The starting design was a 79-residue minibinder directed at ubiquitin-conjugating enzyme E2 2.

Target sequence: MAASVASKRLFQEYKSLLTNPPDGITAGPVNEDDLFVWEALIQGPEGTPFEGGIFPAELKFPKDYPLNPPKMKFLGEIWHPNVYTNGEVCISILHPPGDDPNHYESASERWSPIQSVEKILISVMSMLAEPNDESPANVEAAKMWRERRPEFEKRVRQGVRRSLGL

Starting binder sequence: SRIREVYRLLLQARFELRFVLMIFKEEGRTPETREEARRDVEEIYNRMVEEVRESTSPEVAEVLVRRLRPLRDYVMERI

Predicted starting complex, target first:
Amino acid sequence: MAASVASKRLFQEYKSLLTNPPDGITAGPVNEDDLFVWEALIQGPEGTPFEGGIFPAELKFPKDYPLNPPKMKFLGEIWHPNVYTNGEVCISILHPPGDDPNHYESASERWSPIQSVEKILISVMSMLAEPNDESPANVEAAKMWRERRPEFEKRVRQGVRRSLGL
Amino acid sequence: SRIREVYRLLLQARFELRFVLMIFKEEGRTPETREEARRDVEEIYNRMVEEVRESTSPEVAEVLVRRLRPLRDYVMERI
Repeated sequence: MAASVASKRLFQEYKSLLTNPPDGITAGPVNEDDLFVWEALIQGPEGTPFEGGIFPAELKFPKDYPLNPPKMKFLGEIWHPNVYTNGEVCISILHPPGDDPNHYESASERWSPIQSVEKILISVMSMLAEPNDESPANVEAAKMWRERRPEFEKRVRQGVRRSLGL
Repeated sequence: SRIREVYRLLLQARFELRFVLMIFKEEGRTPETREEARRDVEEIYNRMVEEVRESTSPEVAEVLVRRLRPLRDYVMERI
């Protein structure tokens, strides 16, 4: 059998990320024998409470990639409105395309096959800098971010120190 | 810092070195492609060692080079 569409696309994205890595992002397959499971290392954006932090994550790709997006999960601790307590990332680019009664939007906000791992990871960095509290994955973190911002930032900075073993 | 840079350098090295294995498997395992793969691994390894030595203190560089070697060896054993 020939290589799948998904594996060919993931191979090309891997090559692209090695050649032109975005600032603050390092990503690739966990194992050279399985292109469908990746790890990423995302640096906390400067000027945010995440600054100085290093955030490992896993991406698991569906067999019909790029028709559907991967699932992305932070592996270590992270306190963020758009990250479930189990680490799963909840942002629009990671939502499968489909019929939405309120499809008032923007195709660029949801997954489409022209998106990429690079665009996912850049969107995650933007998410770290600018949480979206309209549909939070972590209600407690969203409430703290909205109503007790200094407490939110202190908790995030404590998590950063733990992520570095300090 | 230095902790972030260590993690970044080691992860990048792993990805670059293991990408060579993927190319080798895809092109077919011939004496010619095997030699090319081994050369590519050496070039990547030597560049990463040089980058480490230029970007960190000599003490830290020695530790990082020791960690880079198993990454190189893993790939070489499979070529």

All structures were models, and each mutation's effect on binding was computed rather than measured.

The binder lay against the target along its first helix. Binder R4, Y7 and L11 rested on the target's strands, while F15, F19 and M22 gathered around Y14 on a target helix. Binder R14, R18 and K25 formed salt bridges with target E39, E32 and D33, respectively. From helix 3, binder Y74 hydrogen-bonded to target E32.

## Trial 1: position 18

Against the starting design, R18->I in helix 1 was predicted to give a better binder. The arginine had paired with target E32, whereas isoleucine packed against target Y14, N31 and E32. Binder R78 took over the salt bridge, and binder F19 gained a backbone hydrogen bond to target Y14. The design may thus have added nonpolar packing without sacrificing a charge pair. It became the parent sequence, the best design so far and the basis for further mutations.

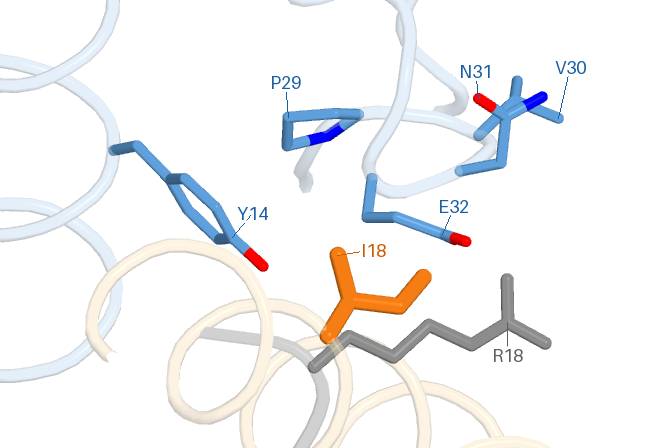
R18->I with target Y14, P29, V30, N31 and E32, showing the old side chain in gray, the new one in orange and target residues in blue. Each close-up shows one of several predicted models, with close polar atoms joined by dashes; the discussion ignores those that don't recur across predictions.

## Trial 2: positions 4, 7, 14 and 19

Together, R4->V, Y7->R, R14->K and F19->P were expected to weaken binding greatly, and the parent sequence was kept. The first three positions retained most of their partners, but proline lost phenylalanine's contacts with target K15 and L18 and its backbone hydrogen bond to target Y14. Proline also tends to distort helices, making it the likeliest cause, although it was not tested alone.

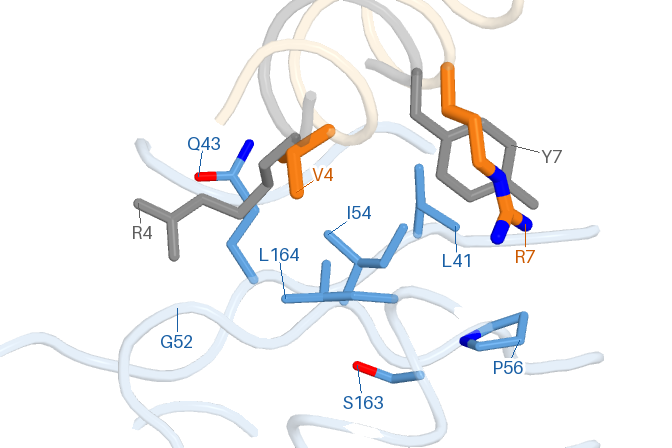
R4->V and Y7->R near target L41, Q43, G52 and I54.

## Trial 3: position 16

Predicted affinity decreased after E16->L, which was discarded. The glutamate had only grazed target L18, and leucine packed against it. This added nonpolar contact did not explain the decline.

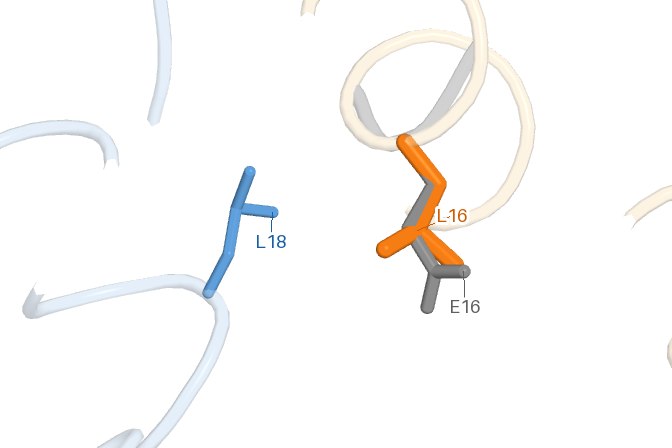
E16->L beside target L18.

## Trial 4: position 25

According to the structural model, K25->P decreased binding, so the parent sequence stood. The salt bridge to target D33 disappeared, as did the one between binder R78 and target E32. Lost charge pairing, perhaps compounded by a proline in helix 1, plausibly accounted for the result.

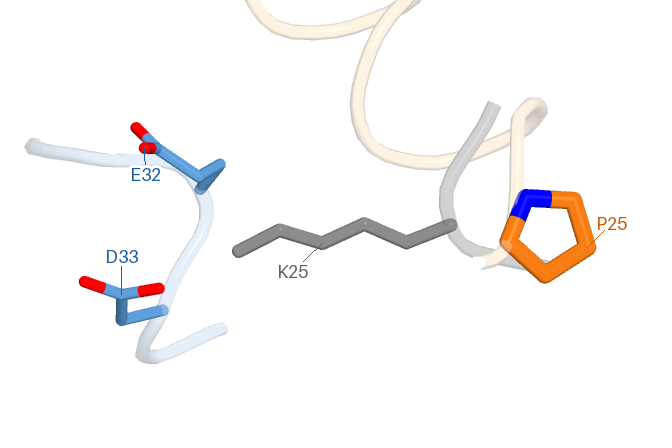
K25->P near target E32 and D33.

## Trial 5: positions 14 and 15

The computed effect of R14->K with F15->L was to improve binding, and both entered the parent sequence. Lysine kept the salt bridge to target E39 and added a hydrogen bond to the backbone of target V30. Leucine stayed on target A27 and G28 but exchanged target T26 and E39 for packing on Y14 and P29. Binder I18 lost contact with target E32. Either the extra hydrogen bond or the fit of the smaller side chain could have produced the gain.

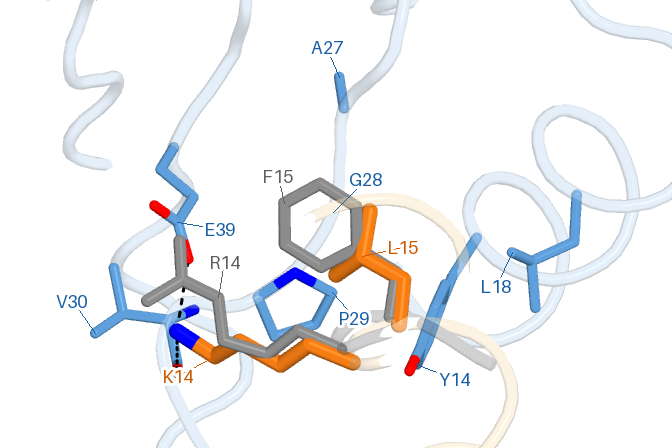
F15->L and R14->K with target Y14, A27, G28, P29, V30 and E39.

## Trial 6: position 14

Against the parent sequence, K14->Y was predicted to give a far poorer binder and was not retained. Tyrosine preserved the hydrogen bond to target V30 and packed against that residue, but it could not form the salt bridge to target E39. Binder R4, Y7 and I18 also lost packing. This single mutation suggested that a positive charge opposite target E39 mattered considerably.

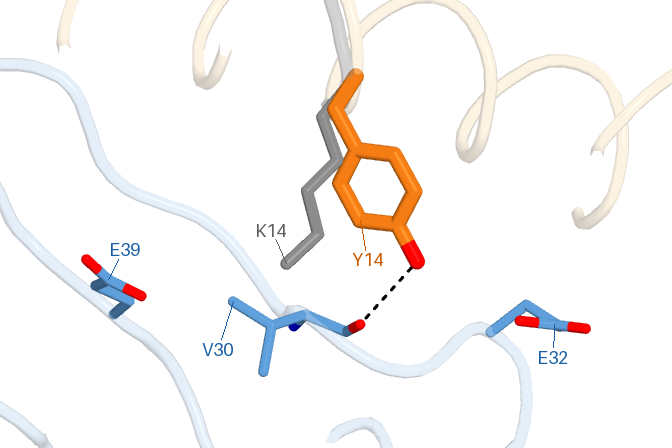
Binder K14->Y with target V30, E32 and E39.

## Trial 7: position 25

K25->R was expected to leave binding about the same, and the parent sequence kept its lysine. Both side chains formed a salt bridge with target D33, suggesting that this loop residue accepted either positive partner.

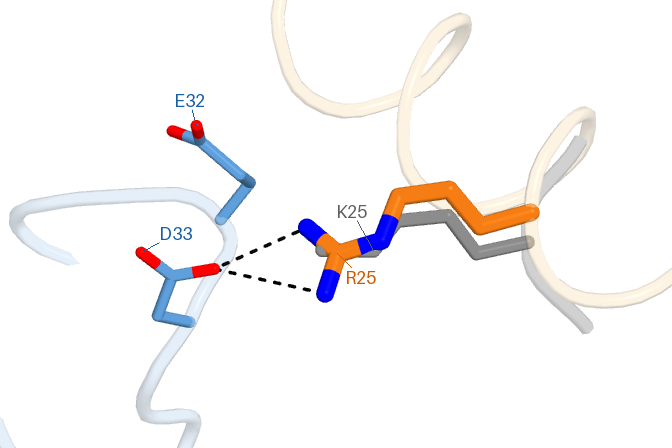
K25->R beside target E32 and D33.

## Trial 8: positions 4, 15, 16 and 21

Following R4->I, L15->H, E16->I and L21->K, predicted affinity fell far below that of the parent sequence, and none was kept. Binder I4 lost target Q43 and G53. Histidine gained a hydrogen bond to target E39 but gave up packing on target Y14 and P29. Positions 16 and 21 kept their contacts and binder I18 gained some, while binder Y74 disengaged from target E32. A polar residue in the leucine's nonpolar seat may have been costly, but the effects could not be separated.

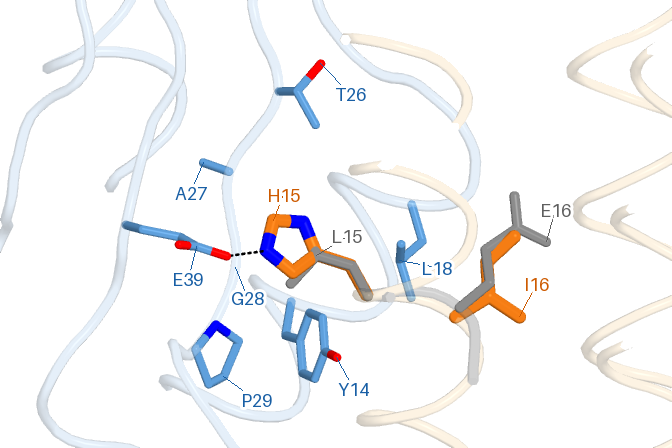
L15->H and E16->I with target Y14, L18, A27, G28, P29 and E39.

## Trial 9: positions 8, 11, 14 and 74

In the model, R8->F, L11->I, K14->R and Y74->F sharply decreased binding and were dropped. Binder F8 spread across the target's strands, and R14 preserved the lysine's interactions. However, binder I11 lost target E39 and L41, and F74, lacking the tyrosine hydroxyl, no longer held target E32. These losses may have outweighed the broader packing at position 8.

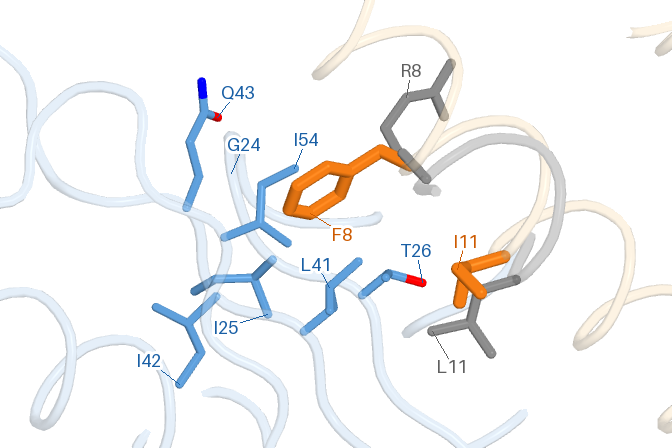
R8->F and L11->I with target G24, I25, T26, L41, Q43 and I54.

## Trial 10: positions 3, 7, 14 and 70

I3->V, Y7->R, K14->R and P70->A had essentially no computed effect on binding, leaving the parent sequence in place. Valine settled against target L164, and binder R7 kept target I54 while hydrogen-bonding to the backbone of target S163. Position 14 held the same partners, and position 70 in helix 3 had no lasting target contact before or after. The new contacts brought no evident net benefit.

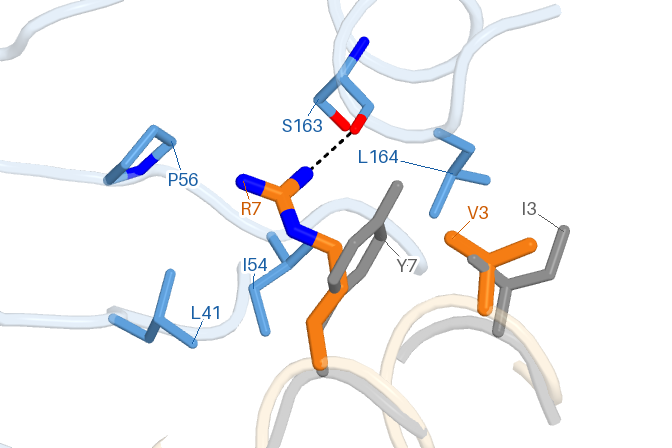
Y7->R and I3->V near target I54, S163 and L164.

## Trial 11: positions 19 and 21

F19->V with L21->H was predicted to give a much poorer binder than the parent sequence and was rejected. Binder F19 had covered target F11, Y14, K15 and L18, and binder L21 had rested on target E32. The variant could not be placed reliably, so its contacts were unknown. Valine may have been too small to replace the aromatic ring, though histidine could also have contributed.

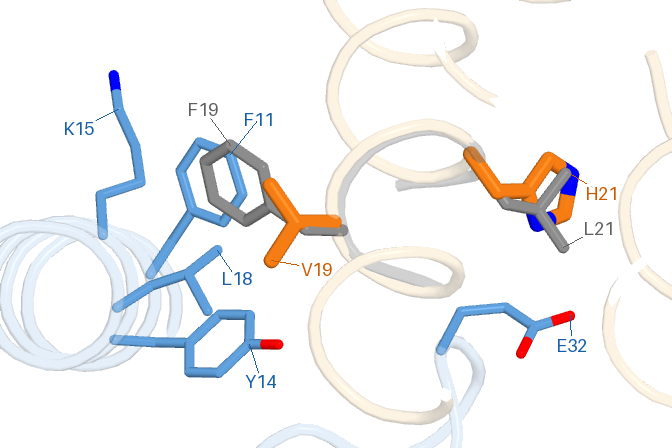
F19->V and L21->H with target F11, Y14, K15, L18 and E32.

## Trial 12: positions 4, 8, 19 and 22

The expectation for R4->Q, R8->H, F19->N and M22->N was much weaker binding, and the parent sequence was retained. Again, no dependable binding arrangement emerged. Binder F19 and M22 had both packed against target F11 and Y14, and small, polar asparagines probably suited that aromatic patch poorly. The contribution of the two arginine replacements, over the target's strands, was unresolved.

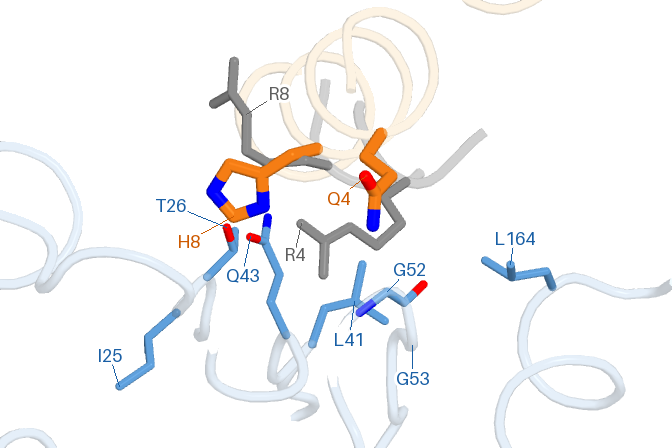
R4->Q and R8->H, laid onto the parent sequence's pose, near target T26, L41, Q43, G52 and G53.

## Trial 13: positions 8 and 16

Modelled affinity decreased with R8->N and E16->K, and neither was carried forward. Asparagine hydrogen-bonded to target T26, which arginine had only brushed, while position 16 remained at the fringe of target L18. The contacts offered no clear reason for the loss.

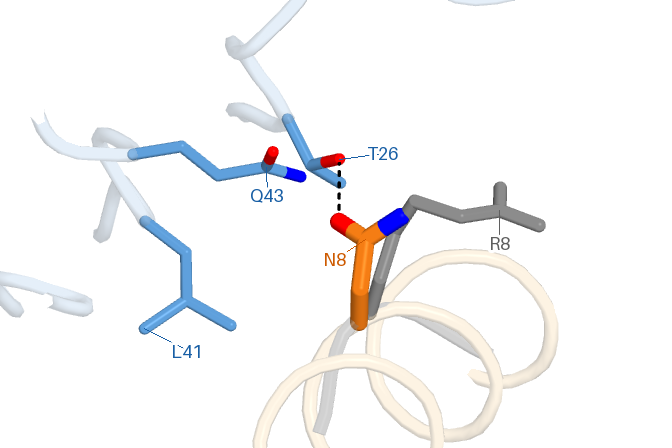
R8->N with target T26, L41 and Q43.

## Trial 14: positions 4, 11, 18 and 26

According to the model, R4->M, L11->A, I18->Y and E26->W decreased binding, so the parent sequence was unchanged. Methionine kept most of the arginine's packing, tyrosine added target E32, and tryptophan reached target F11. Alanine, however, retained only target L41, losing T26 and E39. Reduced coverage of the target's strands was one plausible cause.

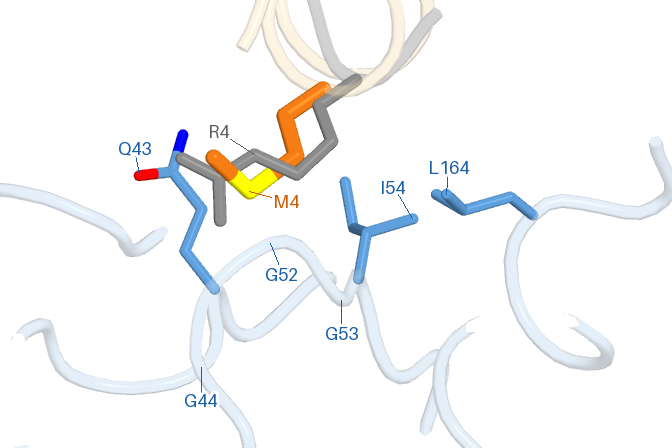
R4->M near target Q43, G52, G53 and I54.

## Trial 15: positions 4, 7, 26 and 56

The predicted effect of R4->V, Y7->R, E26->M and T56->S was to improve binding, and all were adopted. Methionine packed against target F11, where glutamate had made no stable contact. Valine kept target Q43 and I54 but lost G52 and G53, and binder R7 added target L41. The unmutated binder R8 gained hydrogen bonds to target T26 and the backbone of target I25, while binder loop position 56 stayed out of the interface. Better coverage of target F11 and the engagement of binder R8 may both have helped, but no mutation was isolated. The presence of R4->V and Y7->R here strengthened the case against proline in trial 2.

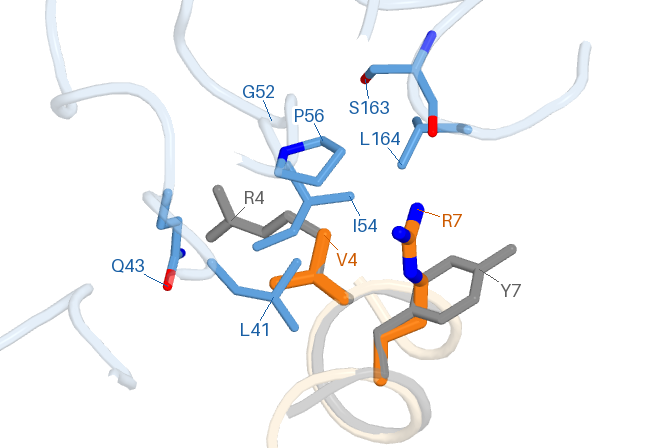
R4->V and Y7->R with target L41, Q43, G52 and I54.

## The resulting design

The best design came from trial 15 and carried R4->V, Y7->R, R14->K, F15->L, R18->I, E26->M and T56->S. It was predicted to bind far better than the starting design, with a confidently modelled interface.

Final binder sequence: SRIVEVRRLLLQAKLELIFVLMIFKMEGRTPETREEARRDVEEIYNRMVEEVRESSSPEVAEVLVRRLRPLRDYVMERI

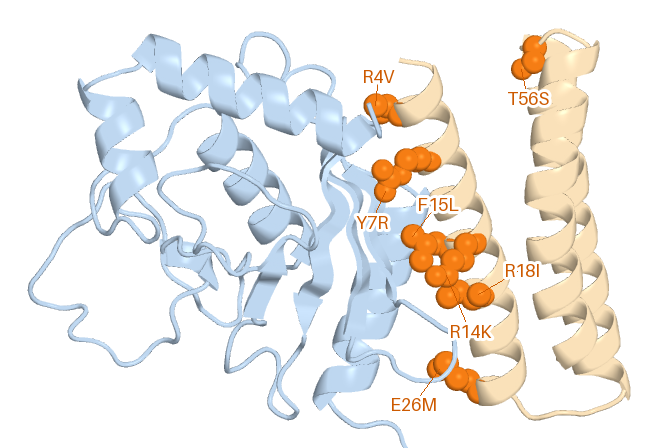
The final complex, with the target in pale blue, the binder in pale orange and side chains that differ from the start as orange spheres.

## What the target favored

The predictions favored a helix presenting large nonpolar side chains to the patch around target F11 and Y14. Binder F19 and M22 formed the center, flanked by L15, I23 and M26. Binder L11 covered the neighboring target strands together with V4, R7 and R8, and isoleucine was preferred to arginine at binder position 18.

Along the target's acidic edge, the predictions favored lysine or arginine at binder positions 14 and 25, opposite target E39 and D33, with binder Y74 hydrogen-bonding to target E32. They disfavored tyrosine at position 14, proline at position 25 and leucine at position 16, where every variant lacking the glutamate fared worse. On the weaker evidence of combined mutations, they also argued against replacing binder L11, F19 or Y74, or making positions 15, 21 or 22 polar.